Biochemist: Our target is a RelE/ParE-family toxin from Alphaproteobacteria, the toxin half of a bacterial toxin-antitoxin pair; the sequence may be one domain of it.
Target: MEIVVTRTYARALRKMGVTPAEDAEIRATIAANPLAGDVIPGLDGLRKLRFAFGGRGKRGGGRAVYFLMLADDAAALVFAYAKADREDMTIAQKKMLKQLMEEIRNG
Starting binder, an 83-residue minibinder: MTVVEALEMARQVMKQVIAQSKGISENVREQAEEHLEDLESAAARYVKVKDSGDEKAIEKAKASAISSIQLFIALMSDPDDNQ

Here is the predicted structure of the unmutated complex.
């Protein structure tokens, strides 16, 4: 399986201080098991893989977001973040954005 | 609602989410802003082609907009982080 690494993903890992060895392990995990990341509900098959870095365990560490391009036998790593570095939007905001995606798709 | 109206409303919601997110890192804020910029670019392209009859260009602009919103949701609404 080919692993496509985007510029956004690579920049995010660099800013997080993810080492080359940790980055290689993320890519190897997906290549060995494309289904390793959890499907993010309602986002058309986007997956999130938890990974440890910088002395943080998998739960408190990083997330790599990717999707599968099964026709090409490939996975695309789109972005990454540390769990500690983000905040959730409200449930109402999330629901509205999902509803707006359907309006755009069906319009 | 029209596609143009939906795109504008999505843009406004994403801007509001970014503005209210006071505890996010610069790394996360930059990524969130990149997804917003991608939505804005897709919206501009949609407006340019919506009456052109070029169905391939229309669907490409819509797909790009939807992708930008999906990535924004994935970054700014992580169910595992709510546990």
């Amino acid at each position: 399986m080919e692993i496509v690494v985007t510029r956004t993903y690579a920049r995010a890992l660099r800013k997080m201080g993810v080492t080359p060895a940790e980055d290689a392990e993320i890519r190897a995990t997906i290549a060995a098991n494309p289904l390793a990341g959890d499907v993010i509900p309602g986002l058309d098959g986007l997956r999130k893989l938890r990974f440890a870095f910088g002395g943080r365990g998998k739960r408190g560490g990083g997330r790599a977001v990717y999707f599968l391009m099964l026709a090409d036998d490939a996975a695309a790593l789109v972005f990454a973040y540390a769990k500690a570095d983000r905040e959730d939007m409200t449930i109402a905001q999330k629901k509205m954005l999902k509803q707006l995606m359907e309006e755009i798709r069906n319009g | 609602m029209t596609v143009v109206e939906a795109l504008e409303m999505a843009r406004q919601v994403m801007k509001q989410v970014i503005a209210q997110s006071k505890g996010i890192s610069e790394n996360v804020r930059e990524q969130a802003e990149e997804h917003l910029e991608d939505l804005e670019s897709a919206a501009a392209r949609y407006v340019k082609v919506k009456d052109s009859g070029d169905e391939k260009a229309i669907e490409k602009a819509k797909a790009s907009a939807i992708s930008s919103i999906q990535l924004f949701i994935a970054l700014m609404s992580d169910p595992d982080d709510n546990q």
Where does the binder sit?

Structural biologist: On a groove lined by target helices, with Leu97, Leu100, Met101 and Ile104 as its greasy floor. Beside it lie a strand carrying Val78, Phe79 and Tyr81, and loops around Leu43 and Arg86 to Met89. Charged residues such as Arg11, Lys15, Lys94 and Arg105 surround these. The binder answers with three helices. Every structure and every binding outcome we discuss is a computer prediction, not a measurement.

Biochemist: Take methionine 9 to tryptophan with phenylalanine 72 to tryptophan. Met9 packs against target Leu100, and Phe72 against target Met89 and Leu97. Is the variant worth pursuing for binding?

Structural biologist: No, it is predicted to bind worse, so the starting design stays the reference. Both tryptophans keep the old contacts, but binder Val13 and Gln20 lose theirs with target Gln93. Perhaps the larger rings fit less easily in a packed interface.

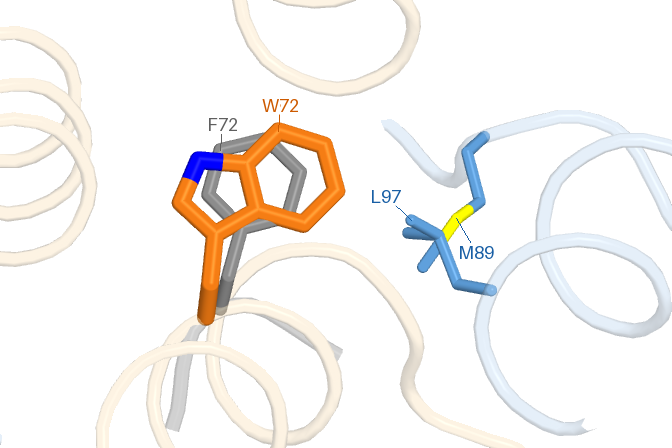
Close-up of phenylalanine 72 to tryptophan with target Met89 and Leu97; the old side chain is gray, the new one orange and the target's residues blue. Throughout, dashed lines are the polar contacts of just the one model drawn; the description keeps to bonds found in a majority of the models.

Biochemist: Quick question: do glutamine 70 to arginine and alanine 74 to leucine make the binder bind better? Gln70 touches target Leu43, Asp44 and Met101, with a hydrogen bond to Asp44; Ala74 sits on target Phe79.

Structural biologist: No, predicted binding is far worse, and the reference stands. Arg70 gains a salt bridge with target Asp44 but lies near target Arg105, a like charge that may count against it. Leu74 shifts to target Ile40, Leu43, Val65 and Tyr81. Binder Ser25 also loses target Asp85. The two mutations can't be separated.

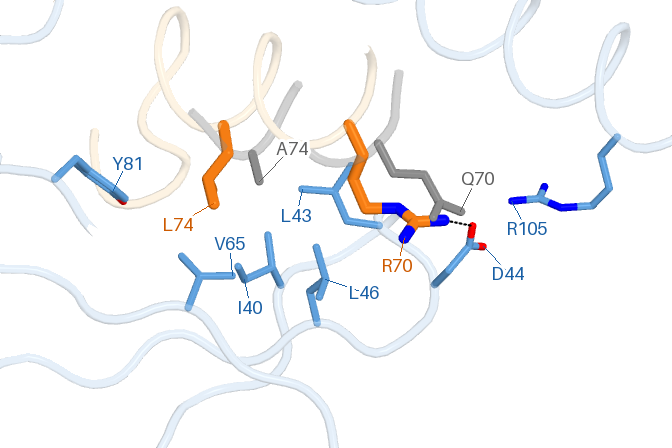
Close-up of glutamine 70 to arginine and alanine 74 to leucine, with target Leu43, Asp44, Tyr81 and Arg105 among the residues drawn.

Biochemist: Next, serine 21 to proline and glutamate 34 to valine. Ser21 only grazes target Glu87, while Glu34 hydrogen-bonds to target Thr8 and forms a salt bridge with target Arg11. Compared with the reference, has binding improved?

Structural biologist: No, it is predicted to decline, and the reference is unchanged. Neither new residue holds a steady target contact. Valine has no charge to offer Arg11, a likely part of the loss, though the proline came along too.

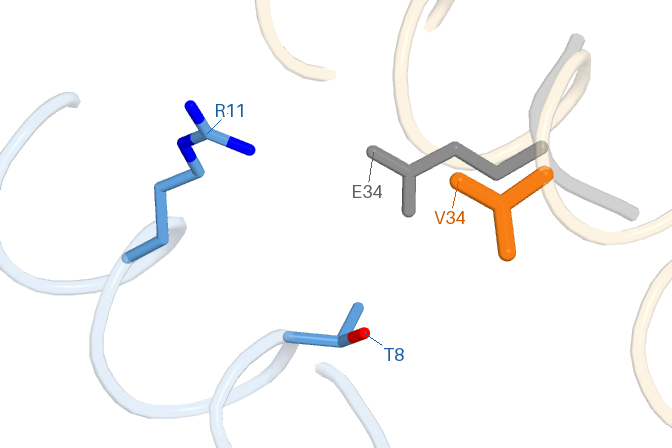
Close-up of glutamate 34 to valine with target Thr8 and Arg11.

Biochemist: Glutamine 20 to glutamate, with glutamine 70 to aspartate. Gln20 hydrogen-bonds to target Gln93; Gln70 has the Leu43, Asp44 and Met101 contacts you described. Worth pursuing?

Structural biologist: Not for binding; it's predicted to be about level, so the reference stays. Glu20 keeps its bond to Gln93. Asp70 gives up target Asp44 but hydrogen-bonds to the backbone of target Leu43 and touches Gly42. Contacts are mostly traded, which fits a flat result.

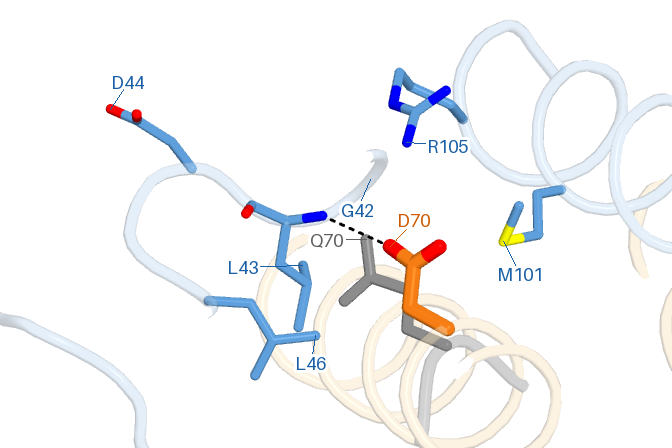
Close-up of glutamine 70 to aspartate, with target Gly42, Leu43, Asp44 and Met101 among the residues drawn.

Biochemist: Does lysine 22 to valine plus serine 77 to glutamate raise binding? Lys22 makes slight contact with target Glu87; Ser77 packs on target Met89 and Lys94 and hydrogen-bonds to Lys94.

Structural biologist: No, the variant is predicted to bind worse, and the reference holds. Glu77 does form a salt bridge with target Lys94, but leaves Met89, and binder Ile73 loses Lys94. The contacts don't clearly explain the drop; an added salt bridge is evidently no guarantee.

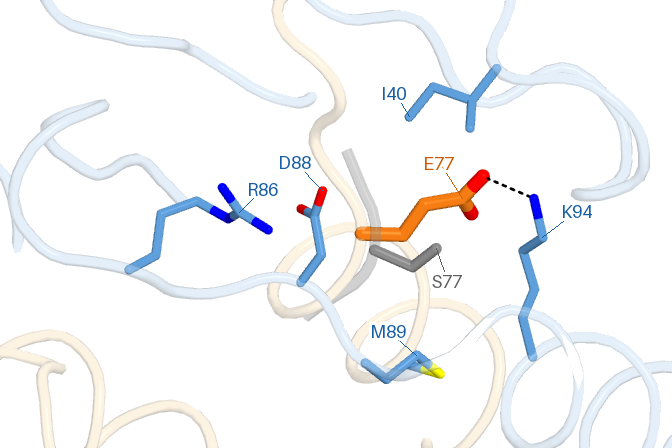
Close-up of serine 77 to glutamate, with target Met89 and Lys94 among the residues drawn.

Biochemist: Isoleucine 69 to tyrosine, with proline 79 to isoleucine. Ile69 packs on target Leu97 and Met101, and Pro79 lightly meets target Lys94. Does this version improve on the reference?

Structural biologist: No, predicted binding declines, and the reference remains. Tyr69 actually touches more, adding target Leu100 and Ile104 and a hydrogen bond to the backbone of Leu97. Its bulk may disturb neighbors, since binder Lys62, Ile73 and Ser77 each lose a contact.

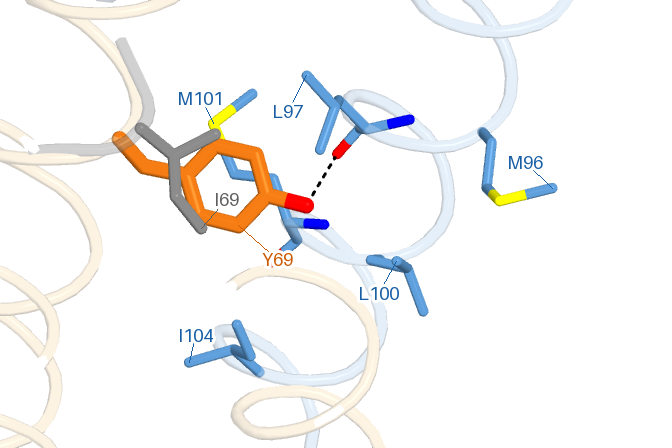
Close-up of isoleucine 69 to tyrosine, with target Leu97, Leu100, Met101 and Ile104 among the residues drawn.

Biochemist: What about histidine 35 to phenylalanine and proline 79 to glycine? His35 only brushes target Phe79, and Pro79 is the same light contact as before. Is it worth pursuing?

Structural biologist: Yes, it is predicted to bind better, and it becomes the reference. Phe35 now packs firmly on target Phe79, while Gly79 just grazes Asp88. Binder Asn27, Gln31 and Glu34 each lose a hydrogen bond, so the gain may come from aromatic packing, though the glycine could contribute.

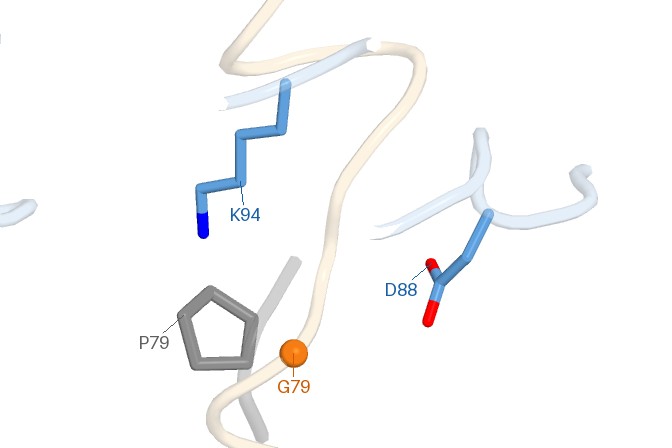
Close-up of proline 79 to glycine with target Asp88 and Lys94.

Biochemist: On that new reference, glutamine 70 to alanine and leucine 71 to lysine. Gln70 still has Leu43, Asp44 and Met101; Leu71 packs on target Leu46, Val78 and Phe79. Does binding go up?

Structural biologist: Yes, by a large margin in the predictions, and this is the new reference. Ala70 keeps only target Leu43, and Lys71 keeps Val78 and Phe79. Lysine's long carbon chain can still pack there, but these direct contacts are fewer, so they don't account for the size of the gain.

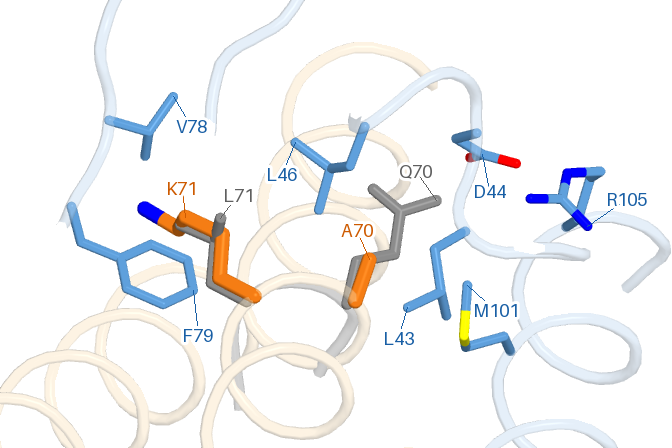
Close-up of glutamine 70 to alanine and leucine 71 to lysine, with target Leu43, Asp44, Val78 and Phe79 among the residues drawn.

Biochemist: Lysine 22 to threonine, with serine 77 to glycine. Lys22 still grazes target Glu87, and Ser77 packs on and hydrogen-bonds to target Lys94. Is binding improved over the reference?

Structural biologist: No, it is predicted to be on a par, so the reference stays. Thr22 touches Glu87 just as lightly, and Gly77 keeps a hydrogen bond to Lys94 through its own backbone, which may be why little changes.

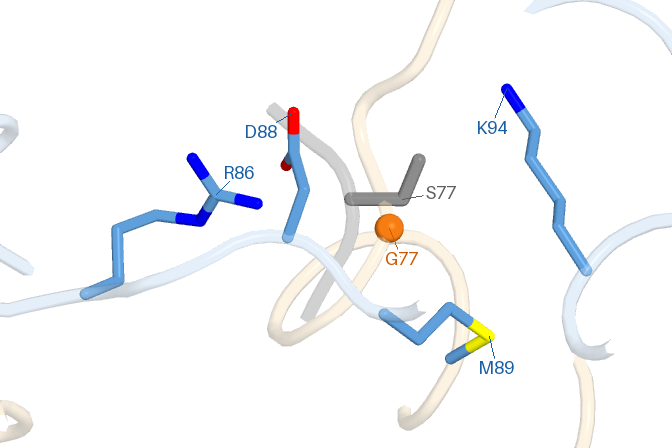
Close-up of serine 77 to glycine, with target Met89 and Lys94 among the residues drawn.

Biochemist: Now phenylalanine 35 to leucine and lysine 71 to leucine. Phe35 packs on target Phe79, Lys71 on target Val78 and Phe79. Worth pursuing?

Structural biologist: No, it's predicted to bind worse, and the reference is kept. Both leucines still reach Phe79, and Leu71 swaps Val78 for Val65. Leucine lacks phenylalanine's ring and lysine's charge, and either loss might matter. Binder Gly23 and Ile24 also let go of target Glu87.

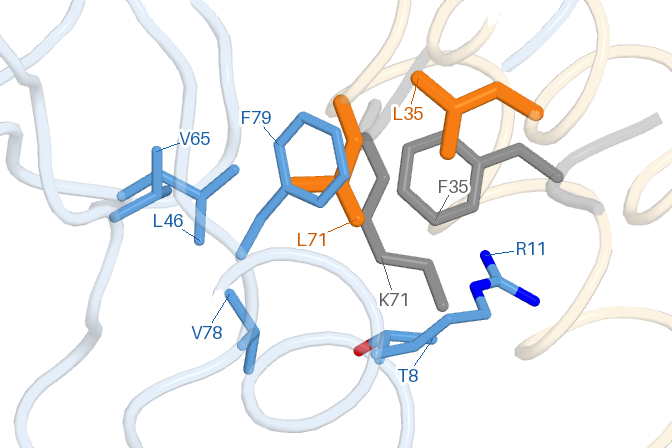
Close-up of lysine 71 to leucine and phenylalanine 35 to leucine, with target Val65, Val78 and Phe79 among the residues drawn.

Biochemist: Do methionine 14 to glutamine and asparagine 27 to leucine help? Met14 packs on target Leu97. Asn27 packs on target Ala12 and Lys15 and hydrogen-bonds to the backbone of Ala12.

Structural biologist: No, predicted binding stays about the same, and so does the reference. Gln14 still covers Leu97. Leu27 loses the hydrogen bond but adds target Met16, so greasy contact may make up for the polar one.

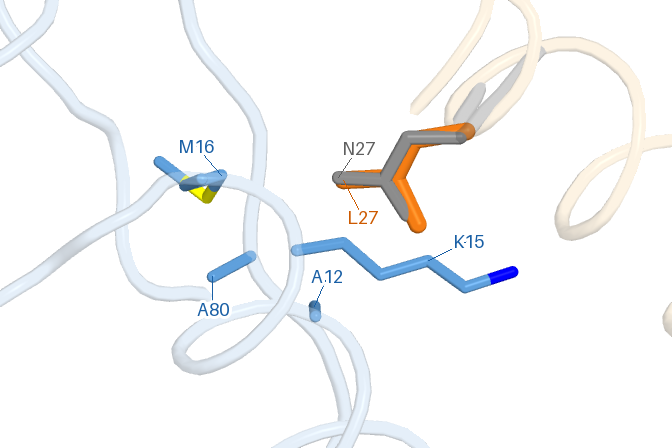
Close-up of asparagine 27 to leucine, with target Ala12, Lys15 and Met16 among the residues drawn.

Biochemist: The same asparagine 27 to leucine, this time with glutamate 34 to valine. Glu34 now packs on and hydrogen-bonds to target Thr8. Any improvement on the reference?

Structural biologist: No, predicted binding declines, and the reference stands. Leu27 makes the same contacts as in the previous variant, but Val34 makes no steady one. As leucine 27 was tolerated there, the lost polar group at 34 is the likelier culprit, though not a proven one.

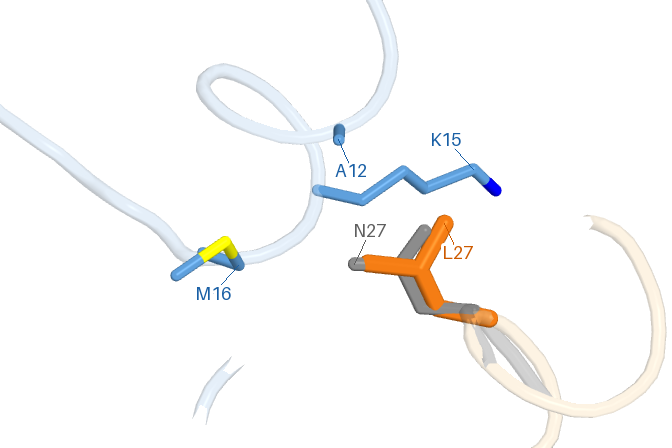
Close-up of asparagine 27 to leucine with target Ala12, Lys15 and Met16.

Biochemist: Methionine 9 to leucine, with asparagine 27 to arginine. Met9 packs on target Leu100; Asn27 has its Ala12 and Lys15 contacts. Is this one worth pursuing?

Structural biologist: No, it is predicted to bind far worse, so no change of reference. Leu9 keeps Leu100. Arg27 forms a salt bridge with target Asp85 but loses Ala12 and sits against Lys15, whose like charge may hurt. Binder Gln16, Gln31 and Glu34 lose contacts too.

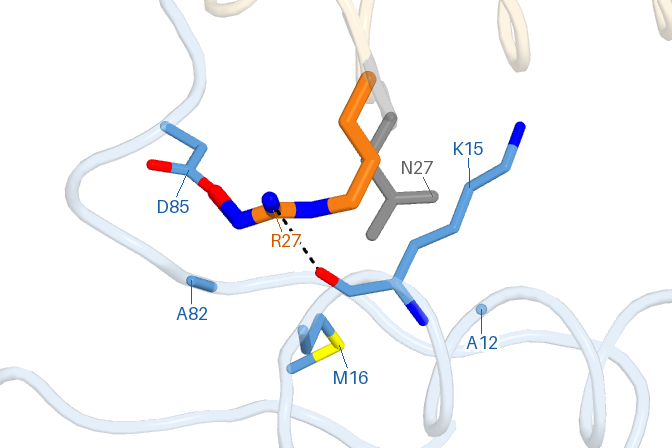
Close-up of asparagine 27 to arginine, with target Ala12, Lys15, Met16 and Asp85 among the residues drawn.

Biochemist: Does glutamine 16 to lysine with lysine 22 to arginine lift binding? Gln16 hydrogen-bonds to target Gln93, and Lys22 grazes target Glu87.

Structural biologist: No, it's predicted to stay about level, and the reference is retained. Lys16 loses the hydrogen bond and merely skims Gln93; Arg22 behaves like Lys22. That bond seems to add little, perhaps because binder Gln20 also bonds to Gln93.

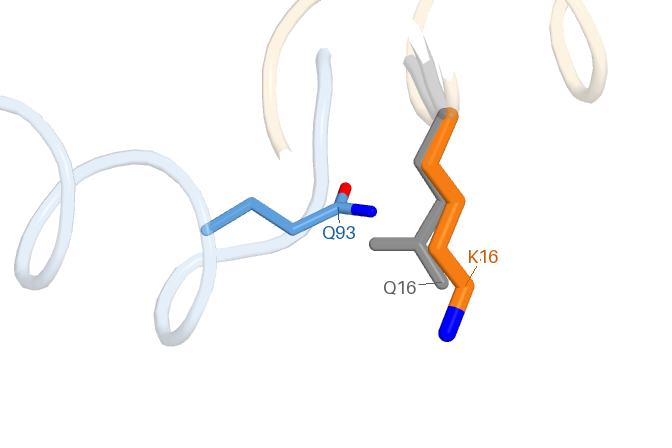
Close-up of glutamine 16 to lysine with target Gln93.

Biochemist: Phenylalanine 35 to isoleucine and leucine 75 to valine. Phe35 packs on target Phe79; Leu75 packs on target Phe79 and Tyr81, and its backbone hydrogen-bonds to target Arg86. Has binding improved?

Structural biologist: No, the predicted decline is large, and the reference stays. Ile35 and Val75 hold the same packing partners, but the backbone bond to Arg86 goes, as do binder contacts with Glu87. Both side chains are smaller, so thinner packing is a plausible cause.

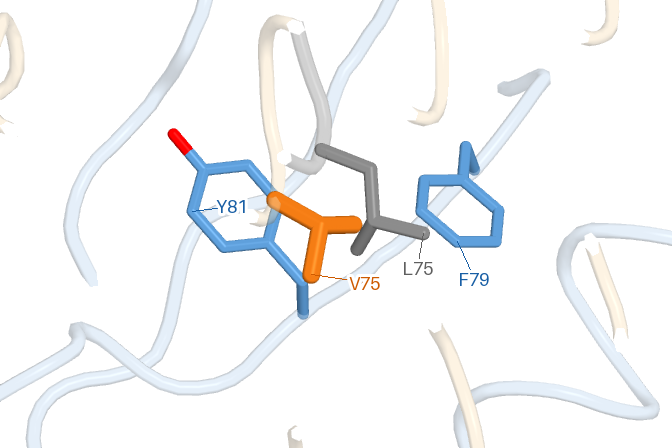
Close-up of leucine 75 to valine with target Phe79 and Tyr81.

Biochemist: Glycine 23 to lysine and isoleucine 24 to threonine. Gly23 hydrogen-bonds to target Glu87 through its backbone, and Ile24 packs on target Arg86 and Glu87. Worth pursuing?

Structural biologist: Not for binding; the prediction is about the same, and the reference carries on. Lys23 keeps the backbone bond, and Thr24 replaces packing on Glu87 with a hydrogen bond to its backbone. The loop's main contacts survive, which fits the outcome.

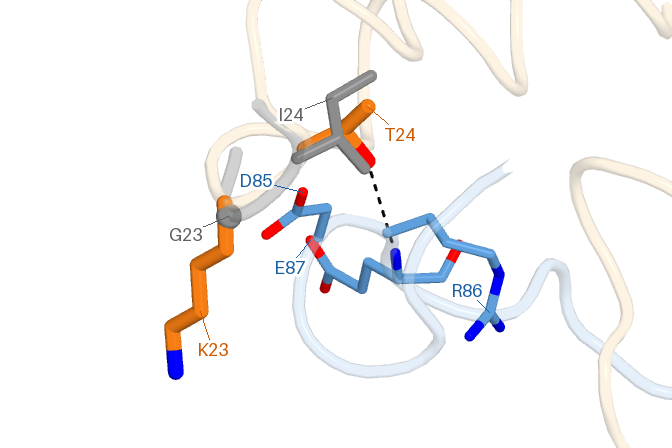
Close-up of isoleucine 24 to threonine and glycine 23 to lysine with target Asp85, Arg86 and Glu87.

Biochemist: Does phenylalanine 35 to aspartate plus isoleucine 66 to leucine make binding better? Phe35 is on target Phe79, and Ile66 packs on target Ile104 and Arg105.

Structural biologist: No, it is predicted to be far worse, and the reference is untouched. Leu66 even adds target Met101, but Asp35 has no steady contact. A small charged group is a poor partner for Phe79, which probably outweighs the gain at 66.

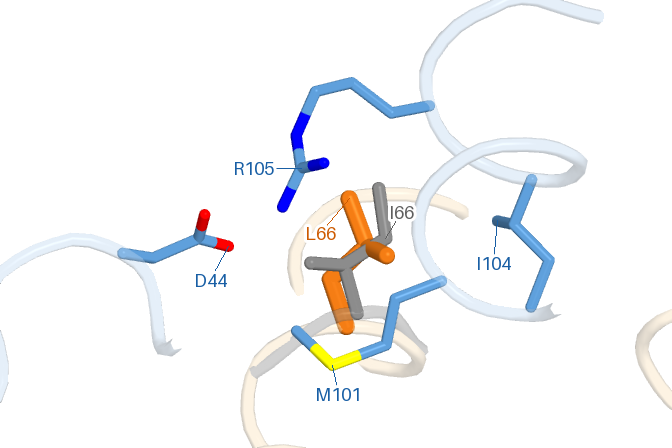
Close-up of isoleucine 66 to leucine with target Asp44, Met101, Ile104 and Arg105.

Biochemist: Phenylalanine 35 to glutamine, with aspartate 81 to tyrosine. Phe35 has the same Phe79 packing, and Asp81 has no steady target contact. Does it beat the reference?

Structural biologist: No, predicted binding is far worse. Neither Gln35 nor Tyr81 of the binder makes a steady contact. Losing the ring on target Phe79 is a likely reason, but tyrosine 81 can't be cleared.

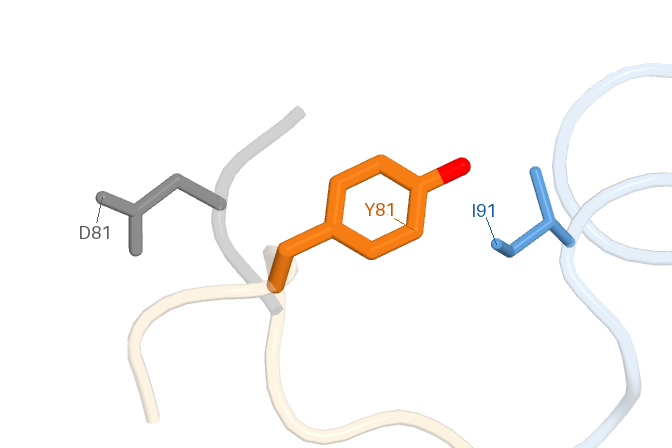
Close-up of aspartate 81 to tyrosine with target Ile91, the old binder laid onto the new pose.

Biochemist: So which design finishes best?

Structural biologist: The one carrying phenylalanine 35, alanine 70, lysine 71 and glycine 79, predicted to bind far better than the start.
Final binder: MTVVEALEMARQVMKQVIAQSKGISENVREQAEEFLEDLESAAARYVKVKDSGDEKAIEKAKASAISSIAKFIALMSDGDDNQ

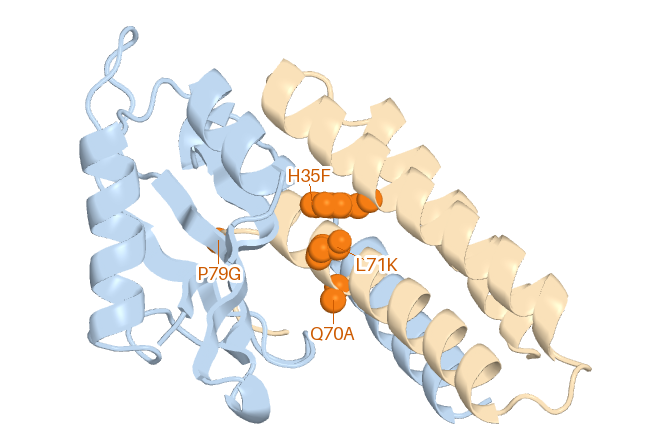
The whole final complex, with the target pale blue, the binder pale orange and the side chains that differ from the start as orange spheres.

Biochemist: What does this target want from a binder?

Structural biologist: The predictions favor an aromatic at 35, against target Phe79. Leucine, isoleucine, aspartate and glutamine there all sit in variants that fall, though each had a partner mutation. At 70 they favor something small: alanine is in the best design, aspartate is about neutral, and arginine appears in a much worse pair. Lysine suits 71, over Val78 and Phe79, though its share of the gain is unresolved.

Keep glutamate at 34, facing Thr8 and Arg11; valine accompanies a loss both times. At 27, asparagine or leucine seems acceptable near Ala12 and Lys15, while arginine is a risk. Along the greasy groove, isoleucine 69, phenylalanine 72, alanine 74 and leucine 75 look best left alone, since the resized versions all came in weaker pairs.

There is freedom at 14, 16, 20, 23 and 24, where the polar swaps tried cost little. Glycine is tolerated at 77, but glutamate came with a loss. Above all, avoid adding positive charge near Lys15 or Arg105, and don't count on a new salt bridge or extra contacts to improve binding by themselves.